Side-chain swaps in a nanobody against a UPF0033 domain-containing protein

The target, a UPF0033 domain-containing protein from Rhodobacterales: MDTDAYDPGIPPDLVIDTRGLLCPLPVLRARKALKALEPGAILEMSADDPAARIDVPHFCTEQGHVLLSLREDGADLVFRLRKGG

The starting nanobody (VHH): EVQLVESGGGLVQPGGSLTLSCAASGFTFSNYVMAWYRQAPGKKRELVAGILTDGGTRYADSVKGRFTISRDNAKNSVYLQMNSLRAEDTAVYYCAAITSPTKTWVPFELYWGQGTLVTVSS

Structure prediction before any mutation:
Amino acid sequence: MDTDAYDPGIPPDLVIDTRGLLCPLPVLRARKALKALEPGAILEMSADDPAARIDVPHFCTEQGHVLLSLREDGADLVFRLRKGG
Amino acid sequence: EVQLVESGGGLVQPGGSLTLSCAASGFTFSNYVMAWYRQAPGKKRELVAGILTDGGTRYADSVKGRFTISRDNAKNSVYLQMNSLRAEDTAVYYCAAITSPTKTWVPFELYWGQGTLVTVSS
């Protein structure tokens, strides 16, 4: 399915927690986690370094992944992204 | 309606300087992460610099030490000071606003301006 449509009911295929890590470590962890996934799979990642609001979109653009959605609870940022082919 | 309007582009010689400006409207500016991207002909659009709501900055390695991003929340504006310009900096530069999150999931979106051309040439 080649769509950018957002659907919060779709569960992620993998969840990682990078809270407590400073950039670039959160996106490095995401890159490692994505290696284990098939294209089209959804990774959910959490971070609490505010720089992730810049780094995660950049990582997705640079690596060809699709950043689907995000939310914020206090300092916690949570992203959902789809691995590109 | 979200609007981002870039200005300040032009022709400049290598080693020169330019300041780009982006005037924003249609959203609560102080709550958005702002960024500059650029796209040279035949290349992918790439991040140049980003600035967080609290003023924290992030730069592409290729521009560190030469470019400075800043914001003025009172003027709903973001700026890119470009110094020591090189031919490889030639591109259309785009202002971008990055989705403001809430406690619930929201779709990720990047809002784009129309772009302003920077040409670095003798």

The site had two parts. A helical patch of the target, including R53, I54, D55, P57 and H58, lay mainly against the binder's CDR2 loop and framework. Beside it, the target strand from L67 to E72 paired with the binder's CDR3 loop through backbone hydrogen bonds. Residues were numbered sequentially along each chain, without an antibody numbering scheme.

All structures and effects on binding were computed, and none was measured. Each variant was made from, and compared with, the parent sequence, meaning the best design up to that point.

Variant 1. F108I replaced a CDR3 phenylalanine that rested on target P57, L67 and L68 and shared a backbone hydrogen bond with L68. The prediction flagged a possible loss of affinity. The isoleucine could not be placed reliably, but a shorter, branched side chain may have covered this hydrophobic patch less well than the flat ring.

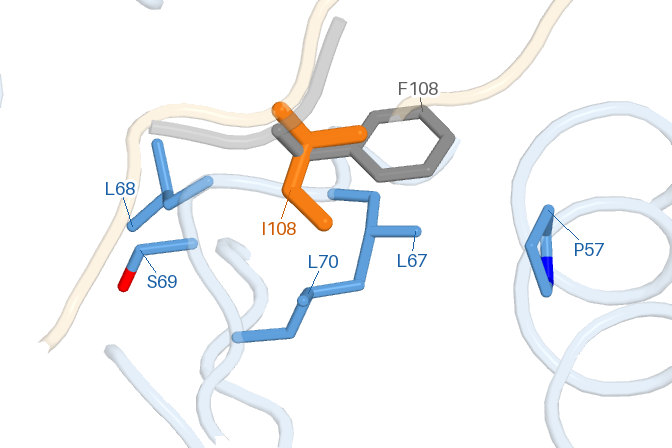
F108I is shown with the old side chain in gray, the new one in orange, and target P57 and L67 to L70 in blue. These views use one predicted model apiece and draw its polar contacts as dashes; the text follows the consensus of the predictions, so the two can differ.

Variant 2. P101N changed the CDR3 proline that sat among target R53, L70, R71 and E72. The variant's predicted affinity sank far below that of the parent sequence. No dependable arrangement of the complex emerged. Proline restricts the backbone and offers a compact nonpolar surface, and asparagine probably gave up both advantages.

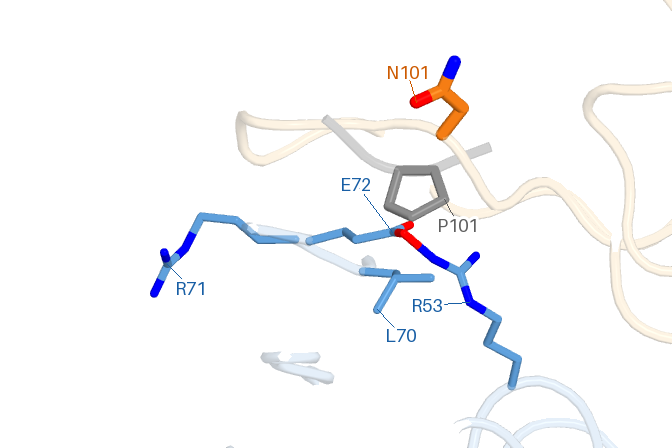
P101N is shown with target R53, L70, R71 and E72.

Variant 3. R58D reversed the charge of a CDR2 arginine that lay against target I54 and D55 and formed a salt bridge with D55. When binding was modelled, the result was a large loss relative to the parent sequence. The new contacts were uncertain, but aspartate could not keep that salt bridge and would probably have repelled the target's carboxylate.

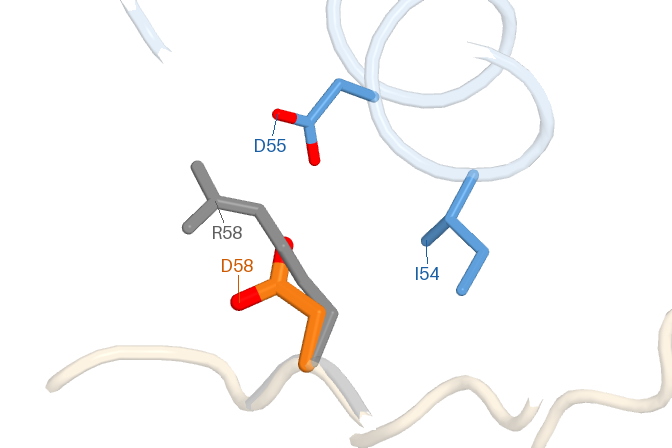
R58D, laid onto the pose of the parent sequence, is shown with target I54 and D55.

Variant 4. W105Y exchanged a CDR3 tryptophan that spread across target Y6, P8, E44, S69, L70, R71, V78 and R80. When tyrosine was introduced, the predicted complex was much weaker, and its geometry was unresolved. A single ring probably could not span the target's strands as the larger indole had.

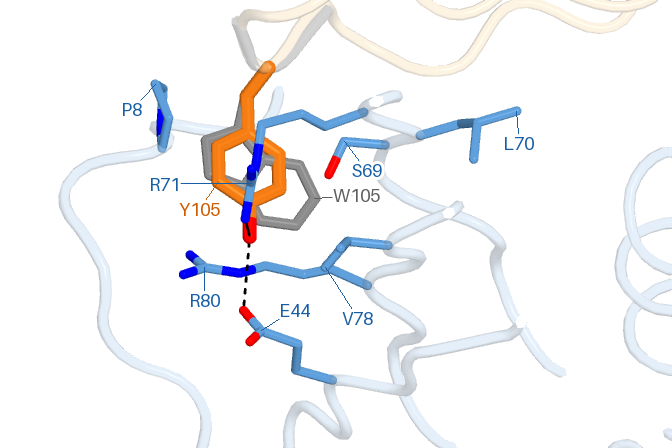
W105Y is shown among target P8, E44, S69, L70, R71, V78 and R80.

Variant 5. F108Y added a hydroxyl to the CDR3 ring that contacted target P57, L67 and L68. This swap was flagged for a large predicted drop in affinity. There was no trustworthy pose to inspect, but the hydroxyl may have lacked room, or been buried among nonpolar groups without a hydrogen-bond partner.

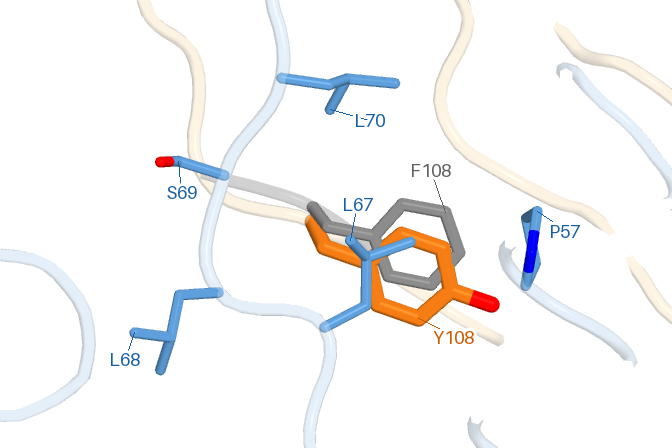
F108Y is shown beside target P57 and L67 to L70.

Variant 6. T99Y put an aromatic ring in place of a CDR3 threonine that leaned on target L70. Computed affinity fell far below that of the parent sequence. The binding mode was left undetermined. One plausible reading was that tyrosine crowded the place where CDR3 ran close to the target strand.

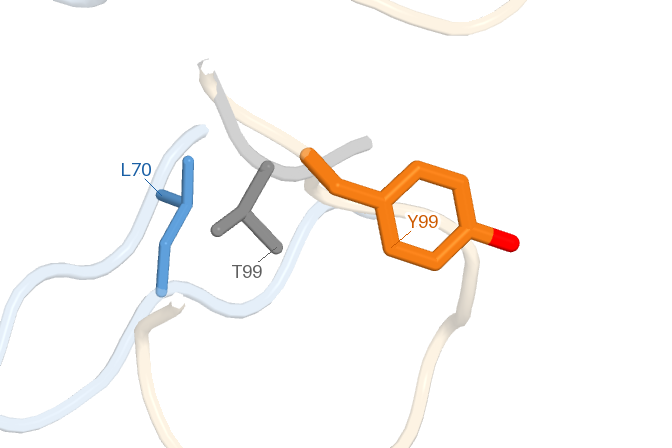
T99Y is shown next to target L70.

Variant 7. P101S placed a small polar residue where the CDR3 proline met target R53, L70, R71 and E72. Modelled binding showed a large loss against the parent sequence, with no reliable placement for the serine. Taken with the asparagine result, this suggested that small size could not stand in for the proline ring.

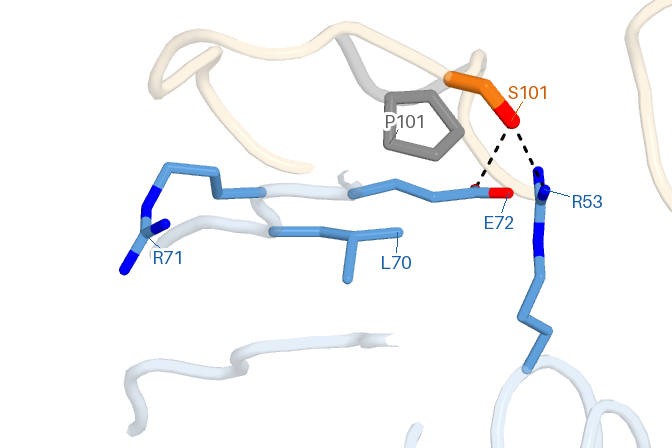
P101S is shown against target R53, L70, R71 and E72.

Variant 8. P101K gave the same CDR3 position, between target R53 and the stretch from L70 to E72, a long, positively charged side chain. With lysine there, the complex was predicted to be far weaker. Its structure was too uncertain to show any pairing with target E72. Nearby target arginines may have repelled the lysine, but loss of proline was the simpler explanation for all three swaps.

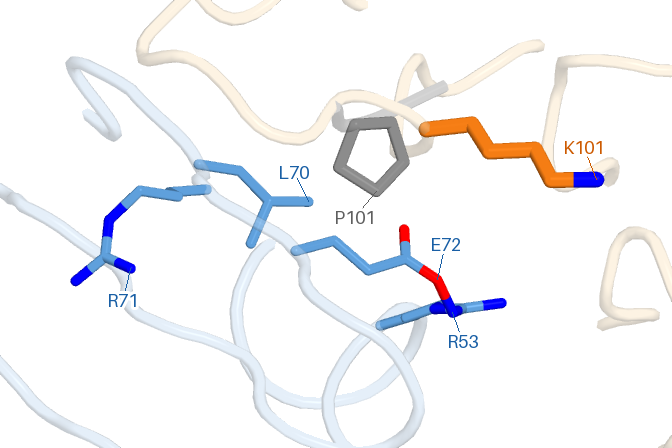
P101K is shown near target R53, L70, R71 and E72.

Variant 9. G50L added a side chain to a CDR2 glycine that only grazed target I54. The calculation flagged a possible large loss of affinity and gave no convincing pose. What looked like spare room beside the glycine may have been needed by target I54 or by the binder's own neighboring residues.

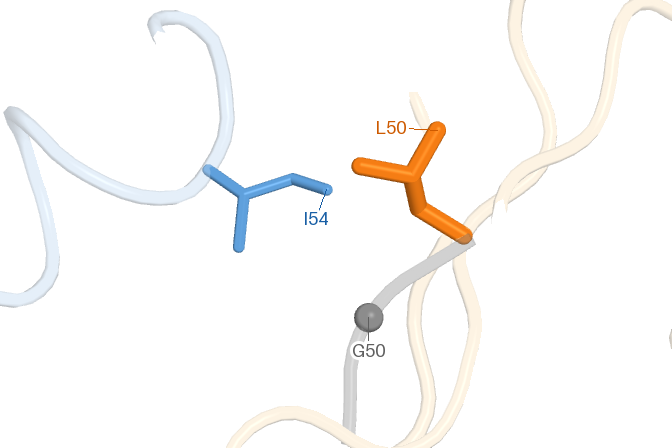
G50L is shown beside target I54.

Variant 10. L52Y replaced a CDR2 leucine that lay on target P50, R53 and I54. The variant's expected affinity dropped far beneath that of the parent sequence. Its contacts could not be assigned with confidence. The tyrosine's polar tip may have been hard to accommodate against this part of the helix.

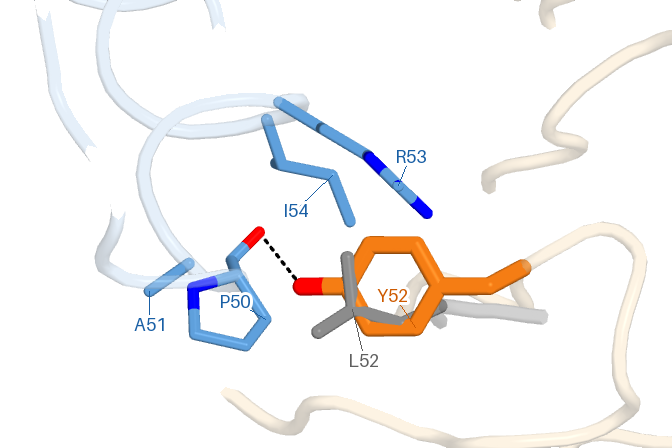
L52Y is shown with target P50, A51, R53 and I54.

Variant 11. T104W enlarged a CDR3 threonine that made only glancing contact with target L70 and R71. For predicted binding, the result was a loss relative to the parent sequence. No well-defined interface was available to explain it, though the bulky ring might have disturbed the loop next to binder W105.

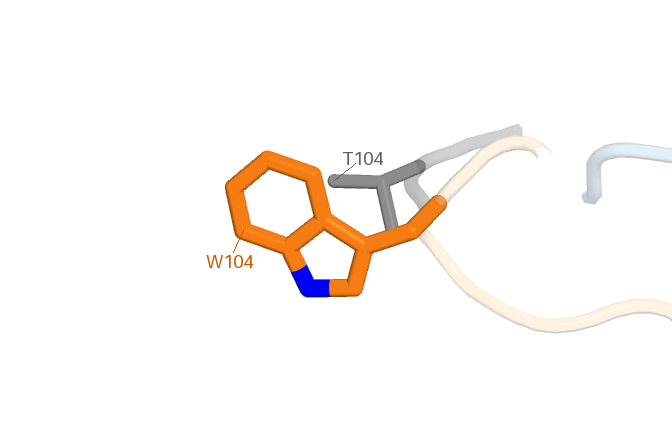
T104W is shown with no target residue close enough to be drawn.

Variant 12. L52T shortened the CDR2 side chain that covered target P50, R53 and I54. When threonine was introduced, the modelled complex was weaker, so the starting design remained the parent sequence. The new geometry was unclear, but a smaller, more polar residue probably buried less of the helix surface.

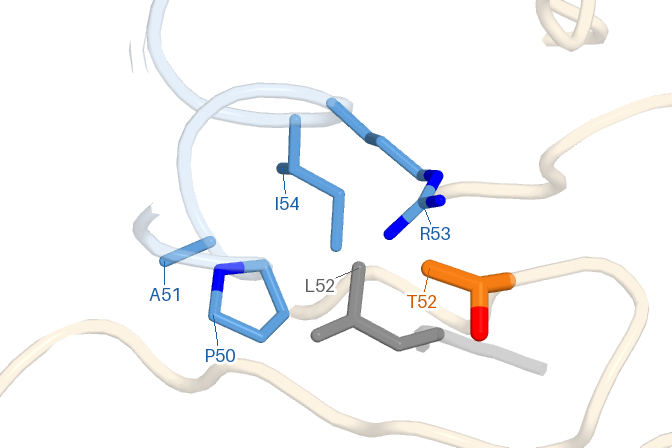
L52T is shown beside target P50, A51, R53 and I54.

Variant 13. I98L moved the branch point of a CDR3 side chain that just brushed target R53. The prediction flagged a possible gain in affinity, and the swap was carried into the parent sequence. Binder L98 now rested on target P57. Because leucine and isoleucine are the same size, the benefit probably came from shape, with the leucine's forked end reaching the proline ring.

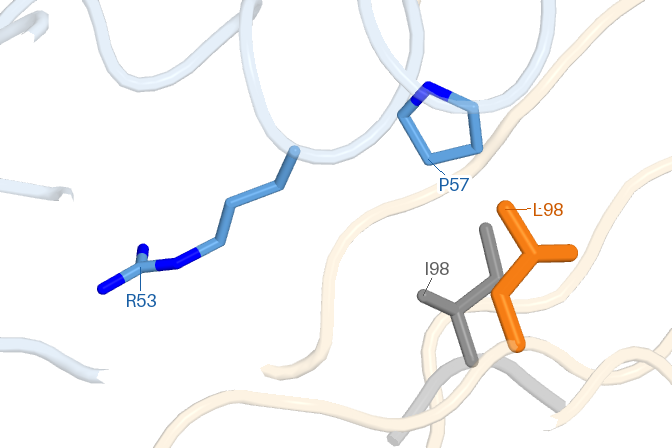
I98L is shown with target R53 and P57.

Variant 14. L52F put a phenyl ring in place of the CDR2 leucine on target P50, R53 and I54. Predicted affinity rose above that of the parent sequence, and the swap was kept alongside I98L. Binder F52 contacted target R53 and I54 but no longer P50. Elsewhere, binder Y37 gained contact with target H58 and binder P101 with target L77, while binder R58 lost its packing against target D55. A ring without tyrosine's hydroxyl may have suited the helix, although the gain could also have come from these wider adjustments.

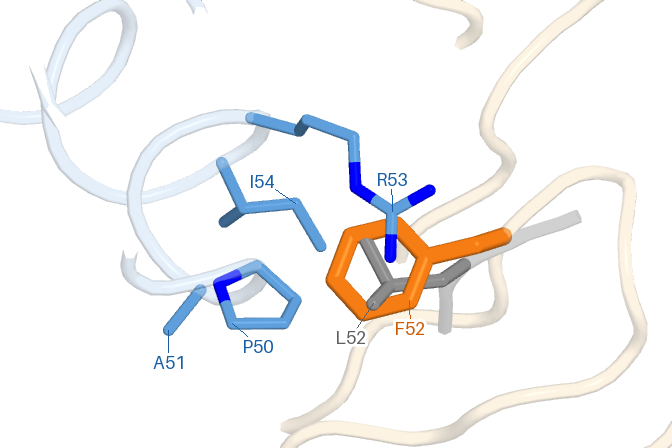
L52F is shown against target P50, A51, R53 and I54.

Variant 15. V33I added one carbon to a CDR1 valine that scarcely reached target I54. Modelled binding showed a gain over the parent sequence, and this swap was retained too. Binder I33 packed against both R53 and I54 of the target, which suggested that the extra length filled a small gap over the helix.

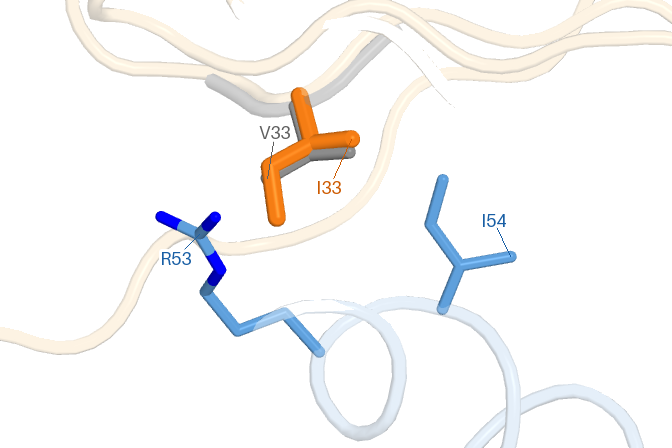
V33I is shown next to target R53 and I54.

Variant 16. F52L restored leucine where the CDR2 phenylalanine touched target R53 and I54, this time with binder I33 present. The predicted complex was about as tight as before, and the parent sequence kept F52. Leucine reached the same two target residues, and binder Y37 gained a hydrogen bond to target H58. With I33 also covering R53 and I54, the larger ring may have mattered less.

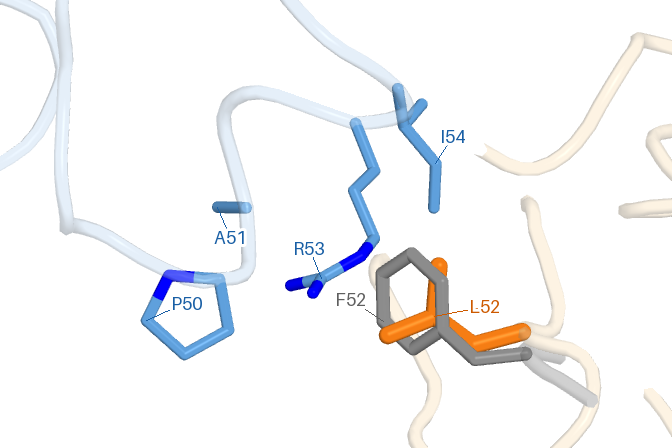
F52L is shown near target P50, A51, R53 and I54.

Variant 17. F108W enlarged the CDR3 ring that by then lay on target P57, L67 and L70, with a backbone hydrogen bond to L68. The swap was flagged for a large predicted loss of affinity and was not kept. Tryptophan retained the same partners and the hydrogen bond, so the contacts did not explain the result. Strain from fitting the larger ring was one possibility.

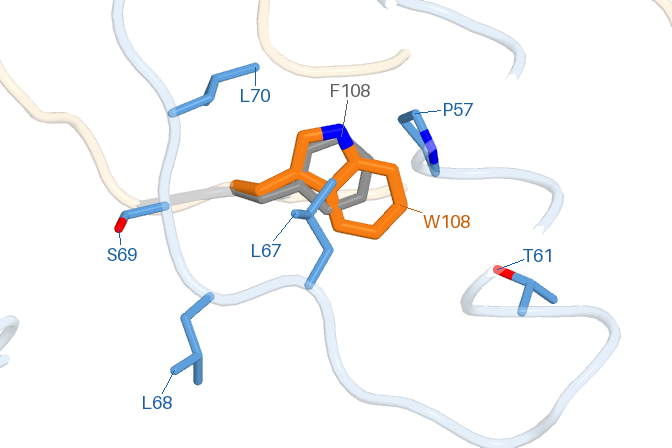
F108W is shown among target P57, T61 and L67 to L70.

The best design overall was variant 15, V33I+L52F+I98L. It was predicted to bind far better than the starting nanobody, and its interface was modelled with confidence.

Its sequence: EVQLVESGGGLVQPGGSLTLSCAASGFTFSNYIMAWYRQAPGKKRELVAGIFTDGGTRYADSVKGRFTISRDNAKNSVYLQMNSLRAEDTAVYYCAALTSPTKTWVPFELYWGQGTLVTVSS

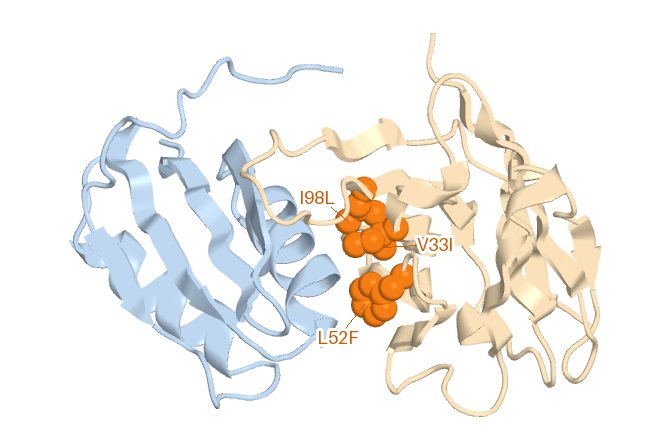
The whole final complex is shown with the target in pale blue, the binder in pale orange, and the side chains changed by V33I+L52F+I98L as orange spheres.

Along the target's strands, the predictions favored a CDR3 held by backbone hydrogen bonds from binder T102, V106 and F108 to target E72, L70 and L68, respectively. On that loop they preferred proline at 101, a broad tryptophan at 105 and a compact threonine at 99. At binder position 108, phenylalanine suited the patch of target P57, L67 and L70 better than a smaller, a larger or a hydroxyl-bearing replacement.

On the target's helix, the predictions favored closely fitted nonpolar side chains: binder L98 against target P57, and binder I33 and F52 over target R53 and I54. Leucine served about as well at 52 once I33 was present. The binder's framework residues Y37 and L47 added packing on target H58 and I54, and binder R58 supplied a positive charge opposite target D55.

The changes to avoid in the binder, according to the predictions, were a negative charge at 58, a polar side chain at 52, loss of the proline at 101, a smaller ring at 105, and added bulk at 50, 99 or 104. Overall, they favored keeping the strand-facing residues intact while refining the hydrophobic fit around target R53, I54 and P57.